The target was a STAS domain-containing protein from Endozoicomonas.

Target sequence: MVLVFDRLGENGVGSKETISGLFIKGFQESAIMQLERLAPGHFSLNGIVNFDNAVEVESEGRKLLEKDISPDGVLKVSLGNLLKGDSSTLSVCLSWIRLAQDKGGHLCLSDMPEELAALAKVCGIAPILQENSCS

Starting minibinder sequence: MSEEKVREIAEKLDISPDDVKEAAEKSGNPDGLLALIAALYEESKTEGQLRLVRDFAKEVIDYFLN

Predicted starting complex, target first:
Amino acid sequence: MVLVFDRLGENGVGSKETISGLFIKGFQESAIMQLERLAPGHFSLNGIVNFDNAVEVESEGRKLLEKDISPDGVLKVSLGNLLKGDSSTLSVCLSWIRLAQDKGGHLCLSDMPEELAALAKVCGIAPILQENSCS
Amino acid sequence: MSEEKVREIAEKLDISPDDVKEAAEKSGNPDGLLALIAALYEESKTEGQLRLVRDFAKEVIDYFLN
């Protein structure tokens, strides 16, 4: 692993002695939601999904997705900003796919991380994800 | 995984054990798929977590059997 730290942004001095006070401020409210609505019908699943948070992620995402579902409509969820996931992530995704189907619409996934796609393949559900992949 | 364990898990999830077994066989990787469902079930501690596992299993059944 090659680590490159540049904690100062534009002036990139590379000091590791920058301390705690500034990092507290960097923990802003901008990243508190896992499923983010980017535009009508277009969403991004962000951050980390695991067994501990999967139910909350699914439930909160369900509320957001329901606002945009329409019969014969398509919801698009990008996984490109998903930093970490496991088998519970697959469960969340399938739950949202079912939600859209139950409402007469369709949900597709895009930008699936390779590690998650590999897990889906070894677990026999890759066809479900391929069927529900955004074109 | 034993057929007895598959039936036990399916009953706890309130799904058909025959349907989940058939769906897993049609997936082409029955051992992997059943192991995934079992792992998700074994990690579940709350009714919400169990609901999520049940929804997962139902989608698998619906996709491969329909």
């Amino acid at each position: 692993m090659v680590l490159v730290f540049d904690r100062l942004g534009e002036n990139g001095v590379g000091s590791k002695e920058t301390i705690s006070g500034l990092f507290i401020k960097g923990f802003q409210e901008s990243a508190i939601m896992q499923l983010e609505r980017l535009a009508p019908g277009h969403f991004s699943l962000n951050g980390i999904v695991n067994f501990d948070n999967a139910v909350e992620v699914e439930s909160e995402g369900r509320k957001l997705l329901e606002k945009d579902i329409s019969p014969d409509g398509v919801l698009k969820v990008s996984l490109g900003n998903l930093l970490k996931g496991d088998s519970s992530t697959l469960s969340v995704c399938l739950s949202w796919i079912r939600l859209a189907q139950d409402k007469g619409g369709h949900l597709c996934l895009s930008d699936m991380p390779e590690e998650l796609a590999a897990l889906a393949k070894v677990c026999g559900i890759a066809p479900i994800l391929q069927e529900n992949s955004c074109s | 995984m034993s057929e007895e364990k598959v039936r036990e898990i399916a009953e706890k999830l309130d799904i058909s054990p025959d349907d989940v077994k058939e769906a897993a066989e049609k997936s082409g990787n029955p051992d992997g798929l059943l192991a995934l469902i079992a792992a998700l079930y074994e990690e579940s501690k709350t009714e919400g977590q169990l609901r999520l596992v049940r929804d997962f299993a139902k989608e698998v059944i619906d996709y491969f059997l329909n």

All structures and binding changes described here were predicted by a computational model, not measured.

The first mutant put lysine in place of Glu59 and alanine in place of Tyr63, both in the binder's fourth helix. With these in place, the binder was predicted to bind worse. Glu59 had formed a salt bridge with target Arg98, whereas lysine set a like charge beside it and hydrogen-bonded to target Gln101. Tyr63 had covered target Pro127, Ile128 and Glu131, of which alanine reached only Ile128. Either mutation could have been responsible, and the starting design remained the template for further changes.

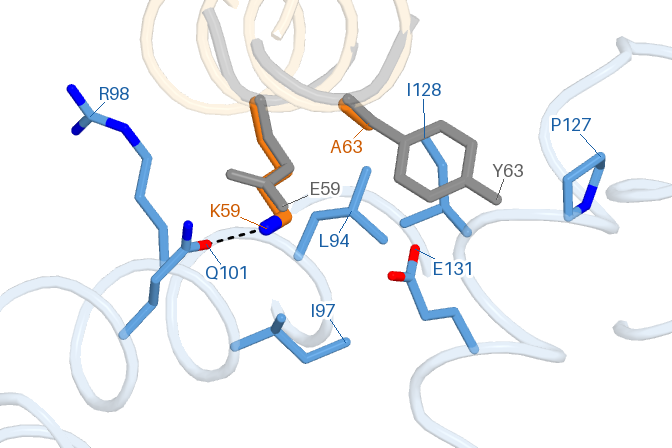
Lysine in place of Glu59 and alanine in place of Tyr63 near target Arg98, Gln101 and Ile128, with old side chains gray, new ones orange and target residues blue. In every panel, a dashed line is a polar contact in that particular model; some don't hold up in repeat predictions, and the text doesn't count them.

With glutamate in place of Asn29, in a binder loop, and lysine in place of Glu47, in helix 4, the binder was expected to bind more tightly. Asn29 had hydrogen-bonded to the backbone of target Val122; Glu29 instead lay against Val122 and Gly124. Glu47 had lacked a steady partner, but Lys47 reached target Val55 and hydrogen-bonded to the backbone of target Asp52, an acidic neighbor that may have favored a positive charge. The credit could not be divided, and both mutations entered the template.

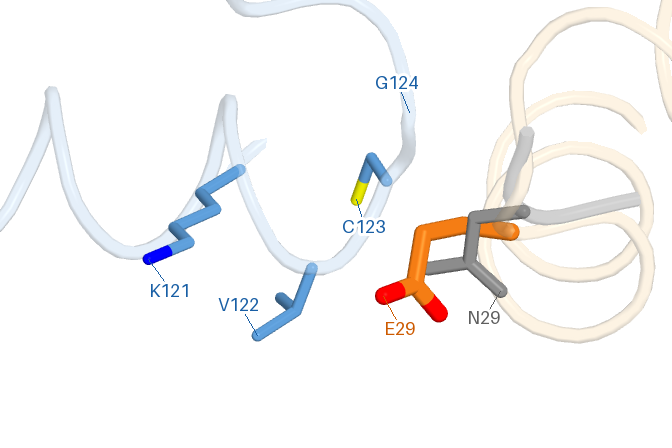
Glutamate in place of Asn29, beside target Val122 and Gly124.

Of the template and a mutant with tyrosine in place of Leu40, in helix 3, the better predicted binder was the template, by far. Leucine had nestled among target Phe51, Ser88 and Ser91. Tyrosine added a hydrogen bond to Ser91 but left Ser88, and binder Leu52 lost its packing against target Ser91 and Val92. The ring was probably too bulky for this site.

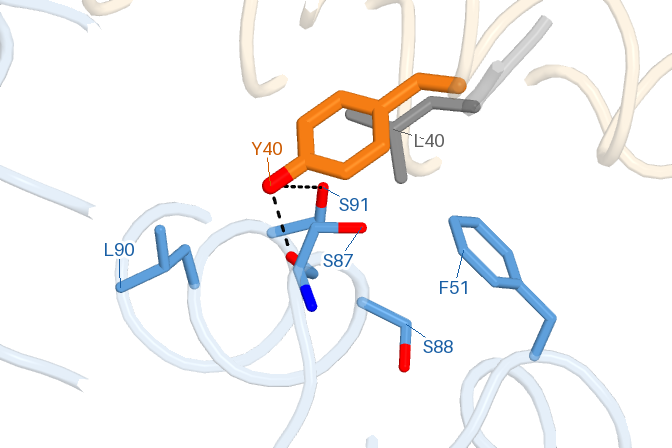
Tyrosine in place of Leu40, among target Phe51, Ser88 and Ser91.

With lysine in place of Leu40, the binder was modelled as binding far worse. Lysine hydrogen-bonded to target Ser88 but gave up leucine's packing, including that against target Phe51. Partly burying a charge is generally costly, and together with the tyrosine result this suggested a site suited to a compact, nonpolar side chain. Leu40 stayed.

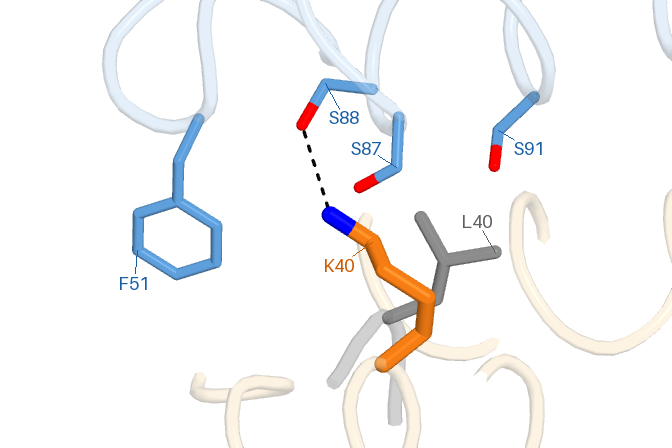
Lysine in place of Leu40, with target Phe51, Ser87, Ser88 and Ser91.

With phenylalanine in place of Glu43, in helix 3, and asparagine in place of Asp55, in helix 4, the binder was expected to bind about as tightly as the template. Phe43 kept the contact with target Phe51 and removed a negative charge near target Asp52. Asn55 likewise removed one near target Glu58, but sacrificed a salt bridge to target Arg62 and a hydrogen bond to target Ser95. Gains and losses may have cancelled, and neither mutation was kept.

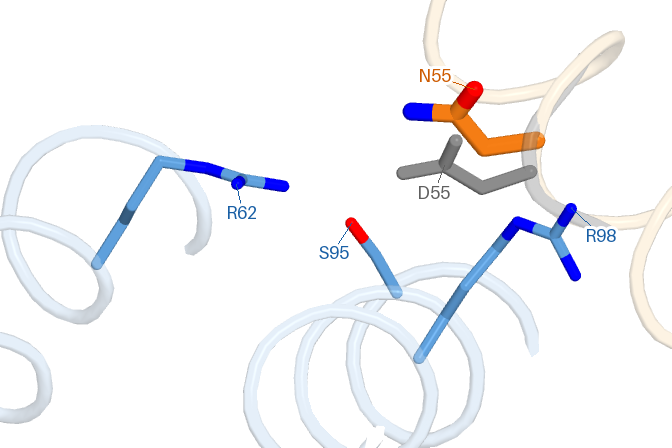
Asparagine in place of Asp55, near target Arg62, Ser95 and Arg98.

Between the template and a mutant with proline in place of Ala39, the prediction strongly favored the template. Alanine had rested against target Phe51, while proline made no lasting contact with the target. Proline lacks the amide hydrogen needed for helical hydrogen bonding, so it plausibly distorted helix 3, which also carried binder Leu36 and Leu40.

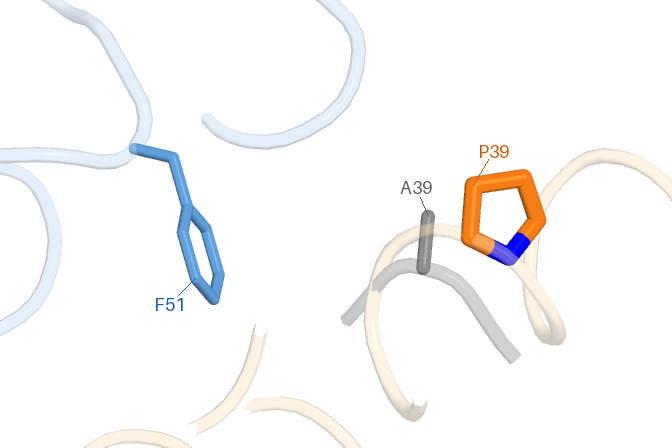
Proline in place of Ala39, near target Phe51.

With leucine in place of Ala39 and tryptophan in place of Phe56, in helix 4, the binder was predicted to bind much worse. Leu39 retained target Phe51 and also reached target Val2. Phe56 had spanned target Ser91, Leu94 and Ile125, but tryptophan, despite its size, lost Ile125. Either enlarged side chain might have crowded the interface, and both were discarded.

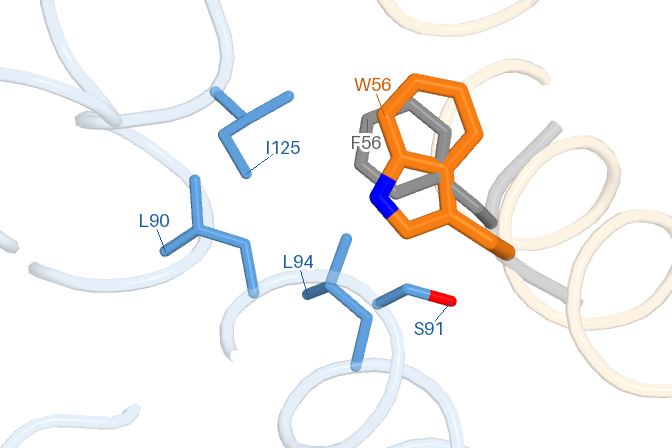
Tryptophan in place of Phe56, among target Leu90, Ser91, Leu94 and Ile125.

With glutamate in place of Ala39 and histidine in place of Glu43, one turn apart on helix 3, tighter binding was expected. Both positions still touched target Phe51. Glu39 added a hydrogen bond to target Ser87, and His43 removed the like-charge pairing with target Asp52. In effect, the negative charge moved to a spot where it had a partner, which may have explained the gain even though binder Lys47 lost its target contacts. The pair was carried forward.

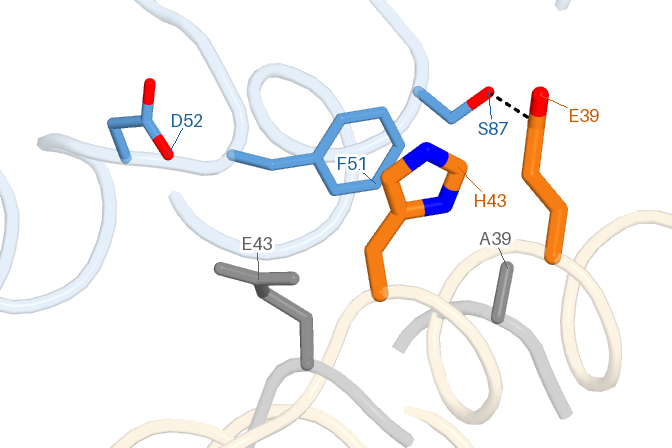
Glutamate in place of Ala39 and histidine in place of Glu43, with target Phe51, Asp52 and Ser87.

Of the updated template and a mutant with tyrosine in place of Phe64, near the end of helix 4, the better predicted binder was the mutant. Phenylalanine had only grazed target Gly124, Pro127 and Ile128. Tyrosine hydrogen-bonded to the backbone of Gly124, in a target loop. Loops often leave backbone groups available, and the added hydroxyl probably anchored a loosely held ring to one. Tyr64 joined the template.

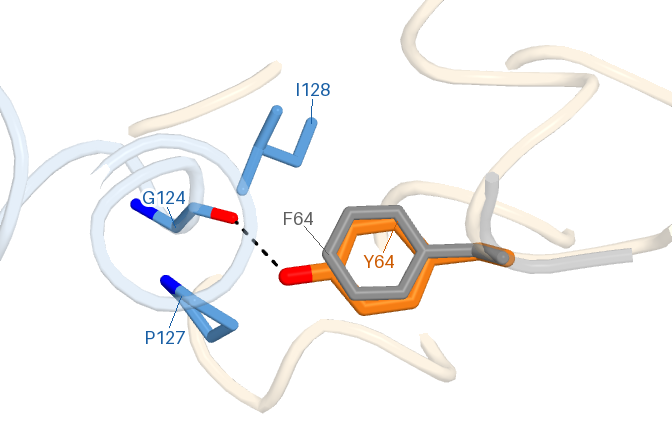
Tyrosine in place of Phe64, beside target Gly124, Pro127 and Ile128.

With threonine in place of Leu33, in helix 3, and glutamate in place of Lys58, in helix 4, the binder was computed to bind worse. Leu33 had brushed target Cys123 and Ile125, and threonine hydrogen-bonded to the Cys123 backbone. Binder position 58, previously unpartnered, gained a salt bridge to target Arg98. These new contacts did not explain the decline, and the template was retained.

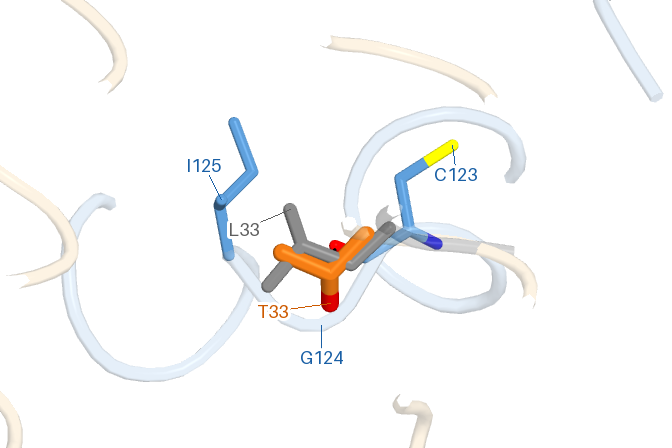
Threonine in place of Leu33, near target Cys123, Gly124 and Ile125.

With isoleucine in place of Val6, in helix 1, the binder was expected to bind about as tightly as before. Neither side chain made steady contact with the target, so this conservative mutation presumably had little to act on. It was not adopted.

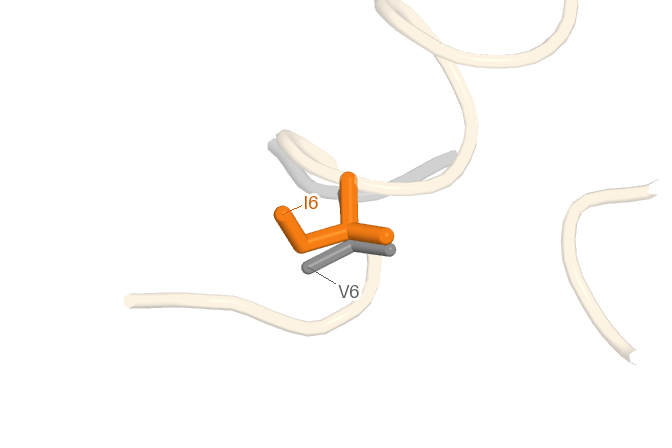
Isoleucine in place of Val6, with no target residue close enough to be drawn.

Between the template and a mutant with arginine in place of Glu22, in helix 2, and threonine in place of Leu33, the template was the better predicted binder. Position 22 had no regular target partner with either charge. Thr33 again traded leucine's light nonpolar contacts for a hydrogen bond to the backbone of target Cys123. The repeated decline cast suspicion on threonine, which is smaller than leucine and less favorable in a helix.

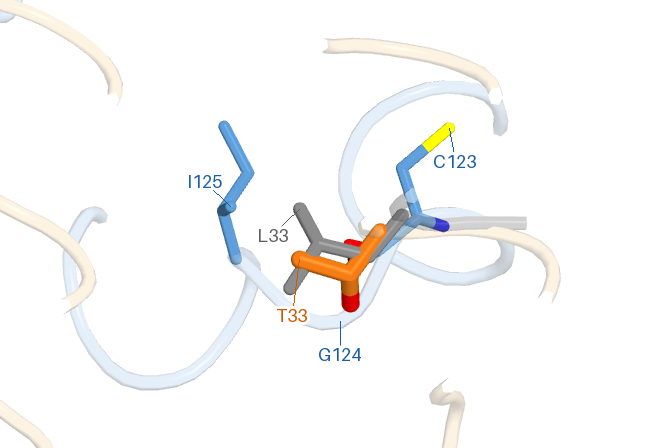
Threonine in place of Leu33, alongside target Cys123 through Ile125.

With threonine in place of Glu59 and leucine in place of Tyr63, the binder was modelled as binding worse. Thr59 exchanged the salt bridge to target Arg98 for a hydrogen bond and touched target Leu94. Tyr63 had lain across target Pro127, Ile128 and Glu131, hydrogen-bonding to the last, whereas leucine met only Ile128. As with alanine earlier, losing the ring was a plausible cause, although position 59 had changed both times. The template stood.

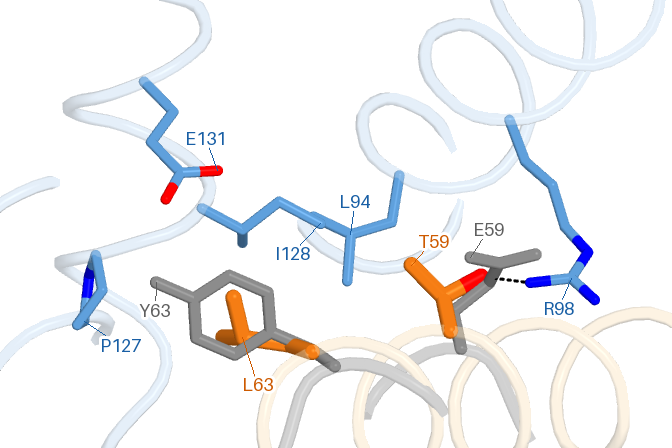
Threonine in place of Glu59 and leucine in place of Tyr63, near target Arg98, Pro127, Ile128 and Glu131.

With threonine in place of Leu33 and phenylalanine in place of Leu50, in helix 4, the binder was expected to bind less tightly. Neither residue at position 50 engaged the target steadily. Thr33 once more bonded to the backbone of target Cys123, while binder Leu52 lost contact with target Ser91. Threonine had now fared poorly beside three different mutations, which implicated it without isolating it. Both leucines stayed.

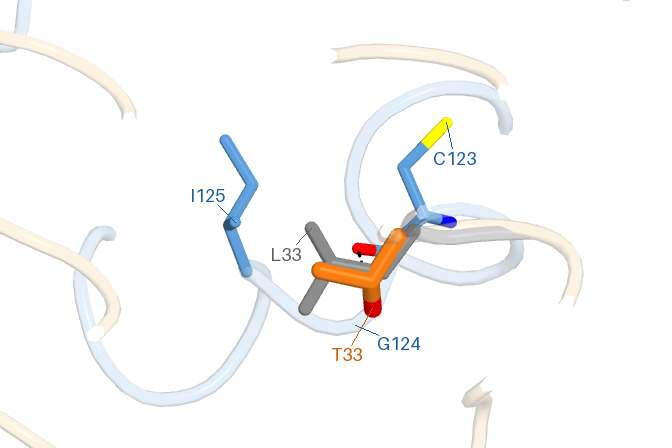
Threonine in place of Leu33, with target Cys123, Gly124 and Ile125.

Of the template and a mutant with glutamate in place of Lys58 and isoleucine in place of Glu59, neither was clearly the better predicted binder. This time binder Glu58 found no steady partner. Ile59 gave up the salt bridge but packed against target Leu94 as well as Arg98, so nonpolar contact may have made up for the lost charge pair. The template was left unchanged.

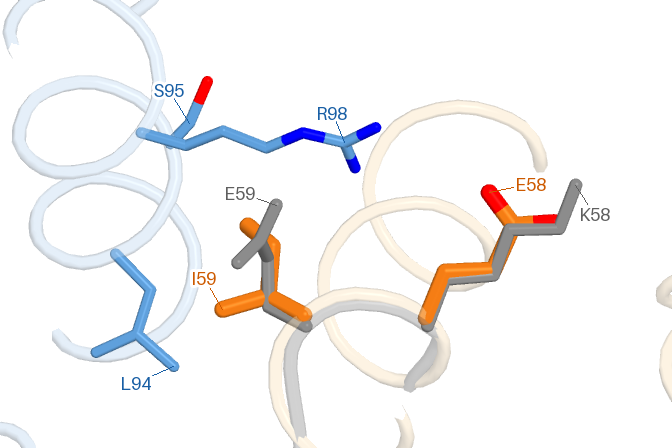
Glutamate in place of Lys58 and isoleucine in place of Glu59, near target Leu94, Ser95 and Arg98.

With valine in place of Ala38, in helix 3, and glutamate in place of Lys58, the binder was predicted to bind far worse. Position 38 had no steady target contact before or after, and binder Glu58 gained a salt bridge to target Arg98, so the contacts offered little explanation. Because Glu58 had been tolerated beside Ile59, the branched valine was the likelier cause, perhaps by disturbing the binder's own fold. Neither mutation was retained.

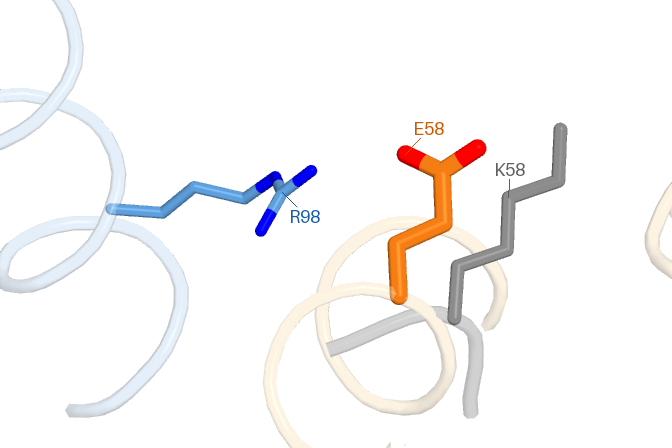
Glutamate in place of Lys58, beside target Arg98.

With alanine in place of Glu29 and valine in place of Leu33, the binder was expected to bind much less tightly. Glu29 had rested against target Val122 and Gly124, which the short alanine scarcely reached. Val33 touched Gly124 and made a main-chain hydrogen bond with target Cys123, replacing leucine's glancing contacts with Cys123 and Ile125. Shortening both side chains may have spoiled the fit around this target loop, and the mutant was set aside.

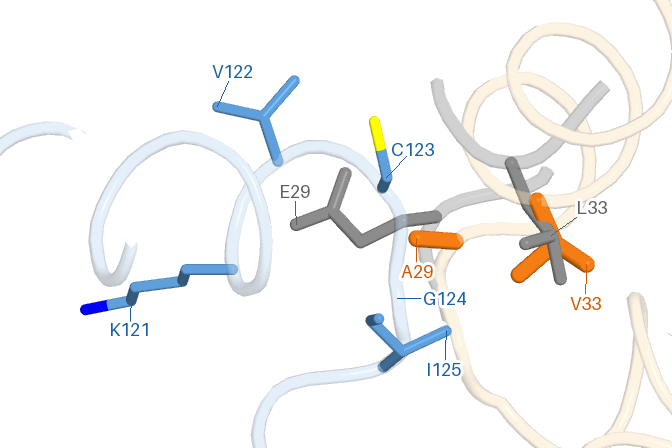
Alanine in place of Glu29 and valine in place of Leu33, along target Lys121 through Ile125.

Between the template and a mutant with only isoleucine in place of Glu59, the prediction favored neither. Isoleucine again lay against target Leu94 and Arg98, where glutamate had formed a salt bridge with the arginine. That bridge therefore seemed replaceable, which pointed toward Tyr63 as the more important loss when positions 59 and 63 had changed together. The template kept Glu59.

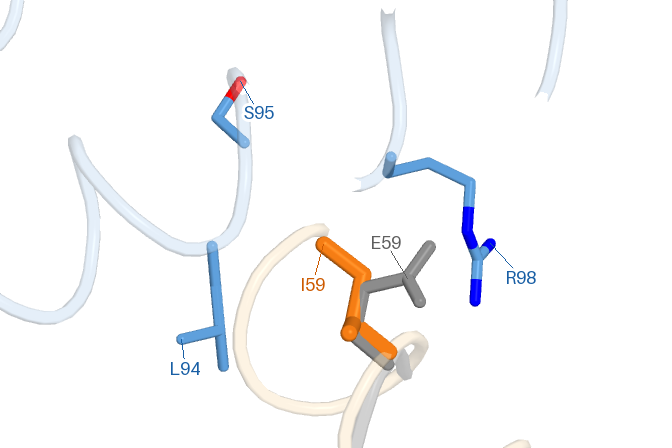
Isoleucine in place of Glu59, with target Leu94, Ser95 and Arg98.

The best design overall carried glutamate in place of Asn29, glutamate in place of Ala39, histidine in place of Glu43, lysine in place of Glu47 and tyrosine in place of Phe64. It was predicted to bind far better than the starting design, with a confidently modelled interface.

Final sequence: MSEEKVREIAEKLDISPDDVKEAAEKSGEPDGLLALIAELYEHSKTKGQLRLVRDFAKEVIDYYLN

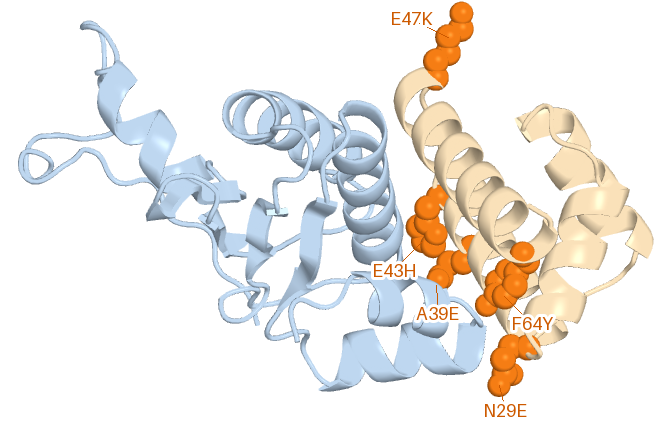
The whole final complex, with the target pale blue, the binder pale orange and side chains that differ from the start as orange spheres.

Taken together, the predictions favored a binder with a closely fitted nonpolar center. Binder Leu40 sat against target Phe51, Ser87 and Ser88, binder Leu52 against target Ala54, Val55 and Ser91, and binder Phe56 against target Leu90, Ser91, Leu94 and Ile125. Around target Phe51, they favored polar side chains that also packed: Glu39, bonded to target Ser87, paired with His43, which avoided a negative charge near target Asp52. Binder Gln49, never varied, held the Phe51 backbone, while Lys47 ended without a steady contact.

Along target Val122 through Glu131, the favored binder combined Glu29, Leu33 and Leu36 with two tyrosines, Tyr63 covering target Pro127, Ile128 and Glu131, and Tyr64 bonding to the target Gly124 backbone. Opposite target Arg98, binder position 59 accepted either glutamate or isoleucine.

The predictions disfavored tyrosine or lysine at binder position 40 and proline at 39. On the less certain evidence of paired mutations, they also disfavored smaller side chains at 33 and 63, alanine at 29, valine at 38, and leucine at 39 combined with tryptophan at 56. New hydrogen bonds appeared most useful where the surrounding packing survived.